The target is an AraC family transcriptional regulator from Streptomyces.

Target sequence: MARPHHHAYLWLGHGDILVRPGDAHRRPAHPEFRSAQVMPLECADWLLKPASRIEATFHEPEEGADWYAEQIALHAGLFAGSYAPVPAPEETVRALSAGADRVGGWWVTGGRFLSVSLIACSPHRARPDYACPLR

Starting antibody Fv, with its heavy and light chains each numbered sequentially: VH: QVQLLQSGAELVRPGASVTLSCKASGYTFKLYFIHWVKQTPVRGLDWIGAFKPINDFTASNQKVKGRAILTADKSSSTAYMELRSLTSEDSAVYYCTRPGSETGLDVWGTGTTVTVSS VL: DVLMTQTPLSLPVSLGGQASISCRSSQSLLDGNGNILLEWYLQKPGQSPKLLIYKASNRFSGVPDRFSGSGSGTDFTLKISRVETEDLGVYYCFQVLSDPNTFGGGTKLEIK

The predicted pose of the binder on its target:
Amino acid sequence: MARPHHHAYLWLGHGDILVRPGDAHRRPAHPEFRSAQVMPLECADWLLKPASRIEATFHEPEEGADWYAEQIALHAGLFAGSYAPVPAPEETVRALSAGADRVGGWWVTGGRFLSVSLIACSPHRARPDYACPLR
Amino acid sequence: QVQLLQSGAELVRPGASVTLSCKASGYTFKLYFIHWVKQTPVRGLDWIGAFKPINDFTASNQKVKGRAILTADKSSSTAYMELRSLTSEDSAVYYCTRPGSETGLDVWGTGTTVTVSS
Amino acid sequence: DVLMTQTPLSLPVSLGGQASISCRSSQSLLDGNGNILLEWYLQKPGQSPKLLIYKASNRFSGVPDRFSGSGSGTDFTLKISRVETEDLGVYYCFQVLSDPNTFGGGTKLEIK
């Protein structure tokens, strides 16, 4: 049995794809789902994307929490003002230790959207039928 | 506990430079902005700038016109502000401060008084 | 630069009374995520400033519920019910939407 872990995902793109009608490509049934770069509508559906979309995999919650905070901090120049929503590390450690996802999404400069996600795997609670993409 | 410890008072002559330090503890230094704020009795609080140690990102008030140089030493968790070409208008209390996680500036140093006298 | 205008400059109150402090910004402080990037600070005599309110209306941890922030767009208000001696000092509004970040001119709360 695979050890419980989290897969890390990142998307930065123009946010008009999120607000226009016709979000079917963000759903697994659509033929373009696997090739679409935009984040899926449901968090668990990240596990159906090609494994090449995985930025990192974490078995230790503290390491995942560090990665999550660092991605937000590294993208701080995209936020208005001298501001970035870096979370308290213990909040992320708590979520990952409980086998939950840790997901952030923000509108940033230039009409873009930043998505930073740690997705629970082996299994994901919402979709325990989903296999680990690294298998 | 999160703390910011500031260097002691400075008495300097016009035209000189001064470097103020701000030593952080109790949190992951590189992930948070350090802001610098000037206070005078007449003008109240004035934002000088902010520095993020992880990538050396810097923003500053154009009123300081490049005279304020913000840096940090990640190994000692210490932020620095160098003020150059001092005038009497630079006599003030200078604070370092840090934003919290998704909150405002929730940790402040005790301030460093700079007196510029001819 | 975003101009922050506070009124009044001085606000005498009776102990147990209510205080209301106004802050107006020269542009909207609403960001693309629906947050209003306006903060309130209190500086008591001889102390560093302390955060009271962030995102216009959220009380910082440990701030009593007699403090409340409100407003949207460009007009913001800090209200203090049942004023106590520990509430005396200078209040500042602060915007973090754009660089340079800017403070209001301050409002001194004092006992009449």

All structures and binding changes here are computed predictions, unconfirmed by measurement.

Would heavy L31A/light G32I strengthen the antibody's grip on the target?

Prediction: No, it weakens the expected grip. The mutations trim a leucine in CDR-H1 and replace a flexible CDR-L1 glycine with a branched side chain. Neither the starting design nor the mutant can be placed reliably on the target, so contacts cannot explain the loss. The starting design remains the parent.

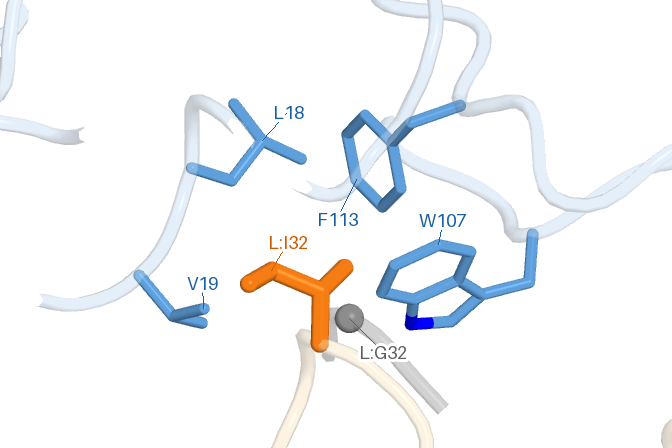
Light G32I near target L18, V19, W107 and F113, with the parent overlaid on the mutant's pose, the old side chain gray, the new one orange and target residues blue. The close-ups each come from a single predicted structure, whose polar contacts are dashed; the text follows the consensus of the predictions, so the two can differ.

Is binding worse or better with heavy N55T/light N33E?

Prediction: Worse. An amide in CDR-H2 becomes a branched alcohol, and another in CDR-L1 becomes an acid. The binding geometry is still uncertain, leaving no structural explanation, and both mutations are dropped.

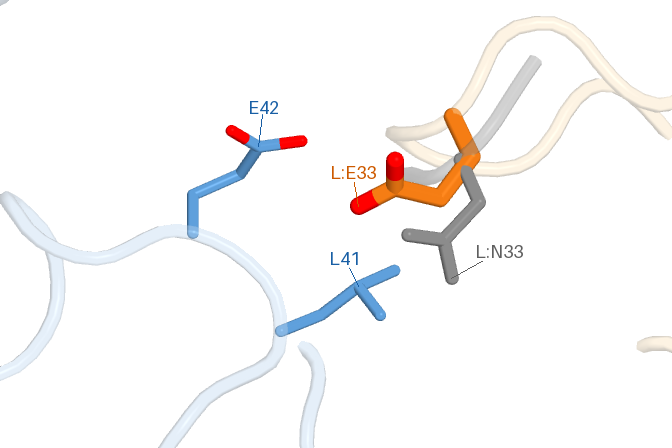
Light N33E near target L41 and E42, with the parent overlaid on the mutant's pose.

After heavy K52I/heavy F57N/light V96I, does the antibody bind more or less avidly?

Prediction: Far more avidly, it seems, and a well-defined complex emerges. Heavy I52 in CDR-H2 rests against A73 and A76 on a target helix, a nonpolar patch that plausibly suits isoleucine better than charged lysine. Light I96 in CDR-L3 lies against target Y83 and forms a backbone-to-backbone hydrogen bond with target G81. Heavy N57 makes no lasting contact. No single mutation can take the credit, and all three pass into the new parent.

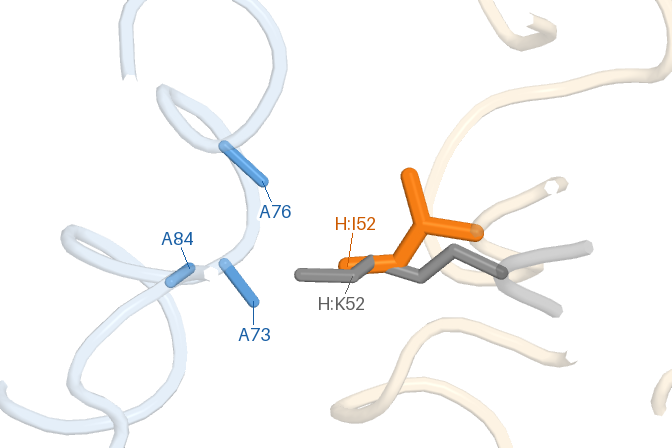
Heavy K52I with target A73, A76 and A84.

What is the expected outcome of light I96V/light N101H relative to the parent?

Prediction: Binding is likely impaired. In CDR-L3, light V96 still meets target Y83 and light H101 still meets target G81, but both positions lose their hydrogen bonds to the G81 backbone. Heavy H35 also loses its bond to the backbone of target S82. Simply touching this loop appears insufficient when its polar backbone goes unpaired. The parent stays.

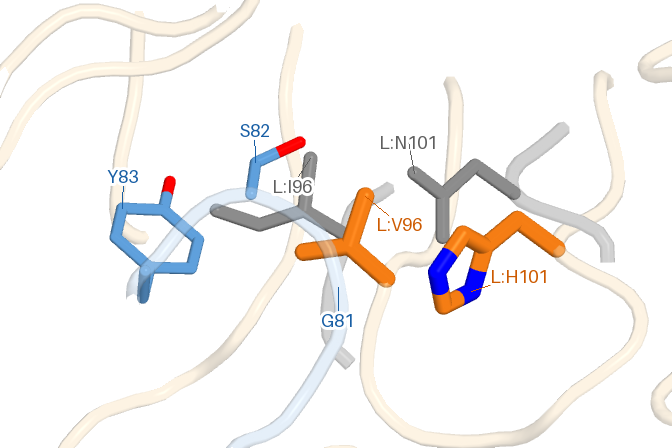
Light I96V/light N101H with target G81, S82 and Y83.

What is the call on heavy S101I/light N33W: keep, cut or indifferent?

Prediction: Cut; modelled binding worsens sharply. In the parent, heavy S101 in CDR-H3 hydrogen-bonds to the backbone of target V86, while light N33 in CDR-L1 rests against target W107 and bonds to its backbone. The mutant has no dependable placement. Replacing small polar groups with bulky, largely nonpolar ones may remove both anchors.

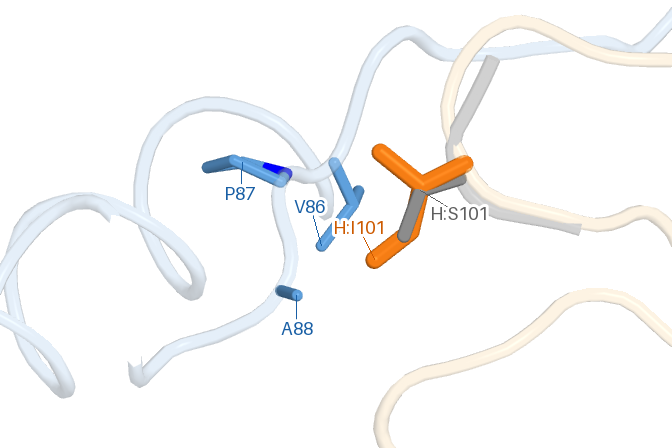
Heavy S101I near target V86, P87 and A88, with the mutant overlaid on the parent's pose.

Is the light N33T/light F94Y/light I96L mutant worse at binding than the parent?

Prediction: Yes, much worse. Light T33 only grazes target W107 and loses the backbone bond, perhaps because threonine lacks asparagine's reach. Light L96 keeps target Y83 but loses the bond to target G81, and light Y94 in CDR-L3 gives up a faint contact with Y83. Heavy S101 also loses its bond to target V86. A new hydrogen bond from light D99 to target S82 evidently cannot compensate, and the mutant is discarded.

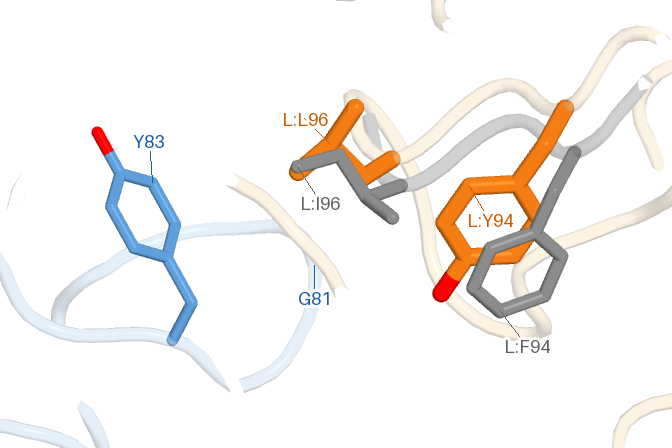
Light I96L/light F94Y with target G81 and Y83.

Would light F94I/light I96F tighten the hold on the target?

Prediction: No, computed binding stays roughly where it was. Light I94 loses only a marginal contact with target Y83. Light F96 no longer sits against that ring but retains the backbone bond to target G81, while light N33 gains contact with target W106. This suggests that the side chain at light 96 has some latitude. The parent is retained.

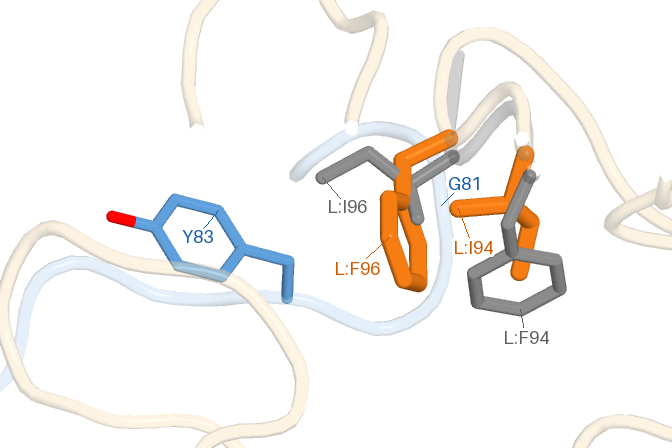
Light I96F/light F94I with target G81 and Y83.

Does binding get worse or better with heavy P99M/light G32M/light I96V?

Prediction: Far worse. Heavy P99 in CDR-H3 sits against target Y83, whereas methionine merely brushes target S82. Light V96 only skims the target's A80 to Y83 stretch, and both it and light N101 lose their bonds to target G81. Heavy L31 leaves target A73 and V86. Light M32 reaches target V108 and T109, but this and other peripheral gains seem a poor trade for a loosened center. Nothing is carried forward.

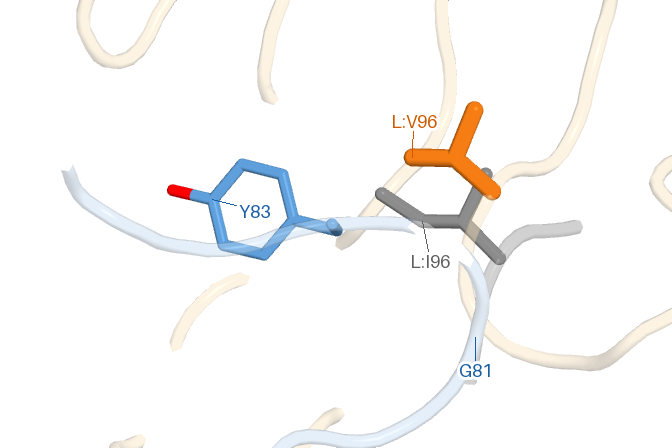
Light I96V with target G81 and Y83.

With heavy P99F/light G32A, is the target bound more or less avidly?

Prediction: Apparently neither; binding looks unchanged. Heavy F99 preserves proline's contact with target Y83, and light A32, like glycine, hardly reaches target W107. Light I96 and light N101 lose their bonds to target G81, but light L97 forms a backbone bond there instead. That substitute, with added packing of light L37 against target Y83 and heavy E102 against target P85, may even the balance. The parent stands.

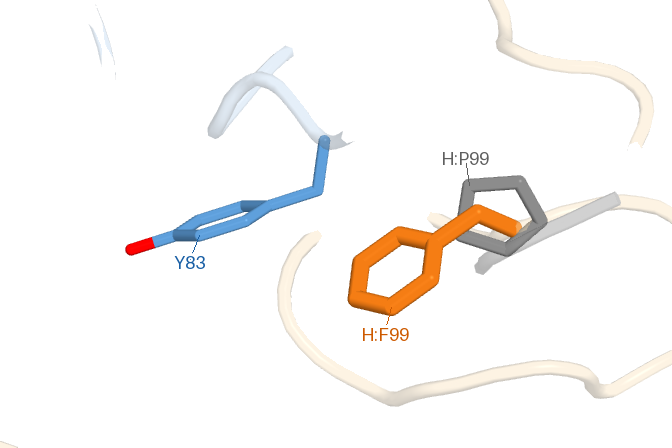
Heavy P99F with target Y83.

How is heavy D56E/light S98G expected to compare with the parent?

Prediction: Binding is likely improved. Neither heavy 56 in CDR-H2 nor light 98 in CDR-L3 contacts the target consistently, before or after. Elsewhere, heavy F33 gains target G77, and heavy L31 loses target A69 and E70. The longer acid or the flexible glycine might let the loops settle differently, but the contacts offer no clear explanation. This mutant becomes the parent.

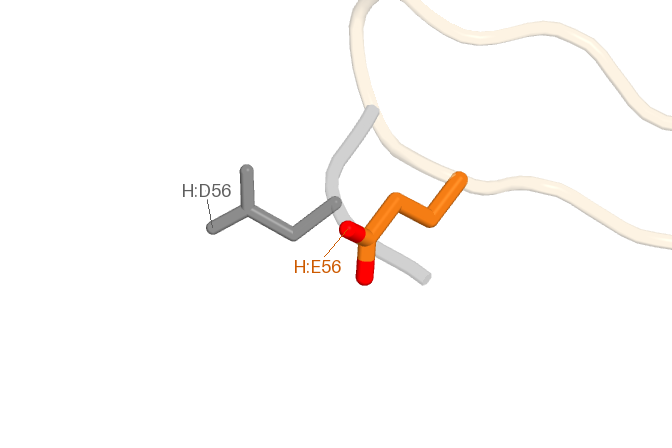
Heavy D56E, with the previous parent overlaid on the mutant's pose and no target residue near enough to draw.

Keep, cut or indifferent: where does heavy F33L/heavy S101Q/light G32A fall?

Prediction: Cut; predicted binding drops steeply. Heavy F33 in CDR-H1 spans target A76, G77 and S82, whereas leucine reaches only S82, suggesting that a broad ring covers these small residues better. Heavy Q101 trades serine's bond to target V86 for bonds to the backbone of target P87 and A88, and heavy L31 and heavy Y32 both let go of V86. Closer contact between light A32 and target W107 does not rescue the mutant.

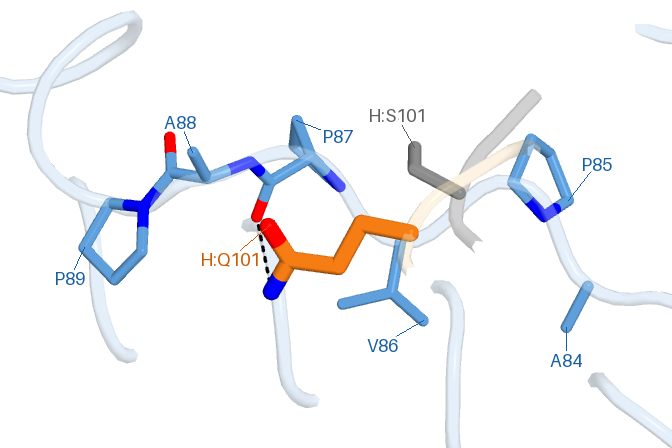
Heavy S101Q with the target stretch from A84 to P89.

Does heavy E102W/light G32W/light E39I bind worse than the parent?

Prediction: Yes, it is worse. Both tryptophans expand slight contacts: heavy W102 in CDR-H3 meets target Y83 and P85, bonding to Y83 through its own backbone, and light W32 covers target A80 and W107 to T109. However, light I39 in CDR-L1 loses glutamate's packing and hydrogen bond with Y83. Heavy Y32 also loses its bond to target V86, and heavy F33 leaves target G77. The lost polar pairings may outweigh the added surface. The parent is kept.

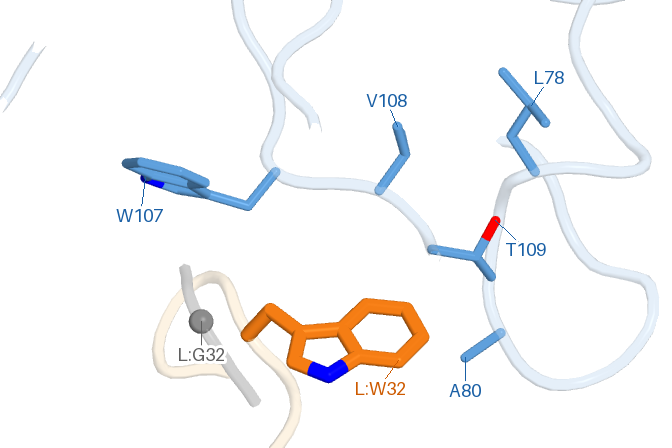
Light G32W with target L78, A80, W107, V108 and T109.

Would heavy S101Y/light N33M give a stronger grip?

Prediction: No, the modelled grip weakens. Heavy Y101 leans on target P87 and light M33 on target W106 and W107, but the bonds that serine and asparagine make to the backbone of target V86 and W107 disappear. Heavy F33 again loses target G77. Packing seems an inadequate replacement for these hydrogen bonds, and neither mutation is adopted.

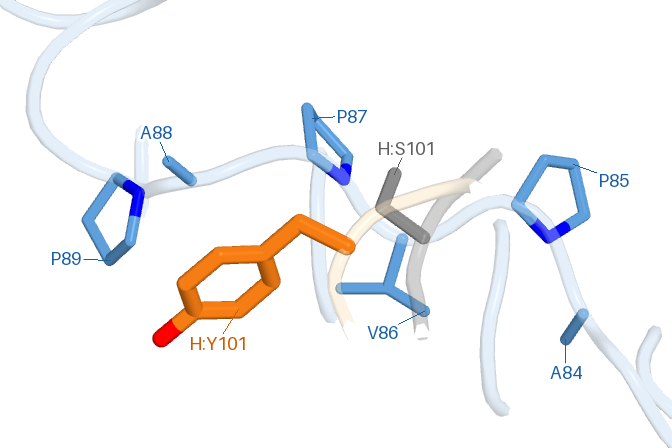
Heavy S101Y with the target stretch from A84 to P89.

Is binding worse or better after heavy L31G/light G32L?

Prediction: Much worse. Heavy L31 bridges target A73 and V86; glycine only grazes target V86, P87 and P89. Light L32 settles against target W107 and V108, and the antibody shifts position. Heavy T28 picks up target P89 and E90, but heavy K30 loses its salt bridge to target E70 and heavy Y32 releases V86. Either the missing leucine or the added one could drive the shift. The parent stays.

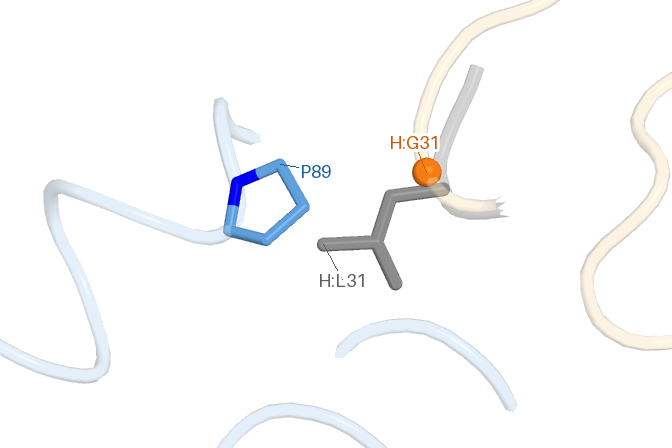
Heavy L31G near target P89, with the parent overlaid on the mutant's pose.

After heavy L31W/heavy F33W/heavy I54F, does the antibody bind more or less avidly?

Prediction: Far less avidly, it seems. In the parent, all three positions meet the target helix: heavy L31 at A73, heavy F33 at A76 and G77, and heavy I54, in CDR-H2, at E70, A73 and L74. The mutant cannot be positioned with confidence. Enlarging all three side chains together probably overcrowds a close fit, and the mutations are dropped.

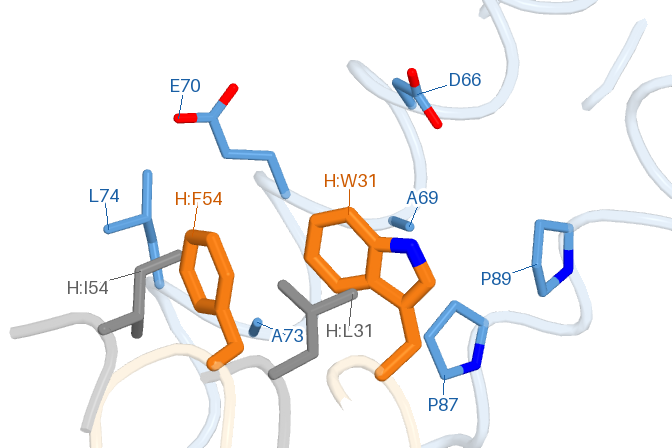
Heavy L31W/heavy I54F with target residues including A69, E70, A73, L74 and P87.

The best design overall carries heavy K52I/D56E/F57N and light V96I/S98G, and is predicted to bind far better than the start.

Final sequence: VH: QVQLLQSGAELVRPGASVTLSCKASGYTFKLYFIHWVKQTPVRGLDWIGAFIPINENTASNQKVKGRAILTADKSSSTAYMELRSLTSEDSAVYYCTRPGSETGLDVWGTGTTVTVSS VL: DVLMTQTPLSLPVSLGGQASISCRSSQSLLDGNGNILLEWYLQKPGQSPKLLIYKASNRFSGVPDRFSGSGSGTDFTLKISRVETEDLGVYYCFQILGDPNTFGGGTKLEIK

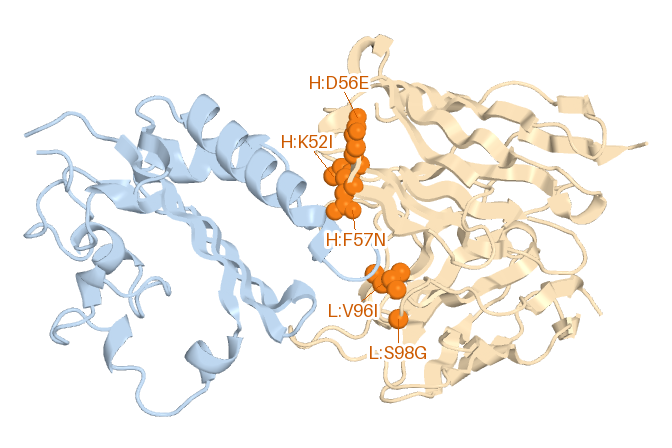
The final complex, with the target pale blue, the antibody pale orange and side chains that differ from the start as orange spheres.

The predictions favor a binder that lays nonpolar side chains along the target helix and supplies hydrogen bonds to the following loop's backbone. On the helix, that means aliphatic residues at heavy 31, 52 and 54 and phenylalanine at heavy 33, with heavy K30 pairing with target E70 and heavy N55 bonding to the backbone of target L74.

In the loop, they favor surrounding target Y83 with nonpolar heavy P99, heavy L105 and light I96, plus light E39 as a polar partner. Phenylalanine appears tolerable at heavy 99 or light 96. The target backbone is held at G81 by light N101 and the main chain of light I96, at S82 by heavy H35, at V86 by heavy Y32 and heavy S101, and at W107, on a strand, by light N33.

Because every mutant combines mutations, individual preferences remain inferences. Still, the predictions favor keeping heavy 101 and light 33 small and polar, and they argue against stripping heavy 31 of its side chain, crowding the helix with several larger rings, or trading central hydrogen bonds for extra packing at the rim.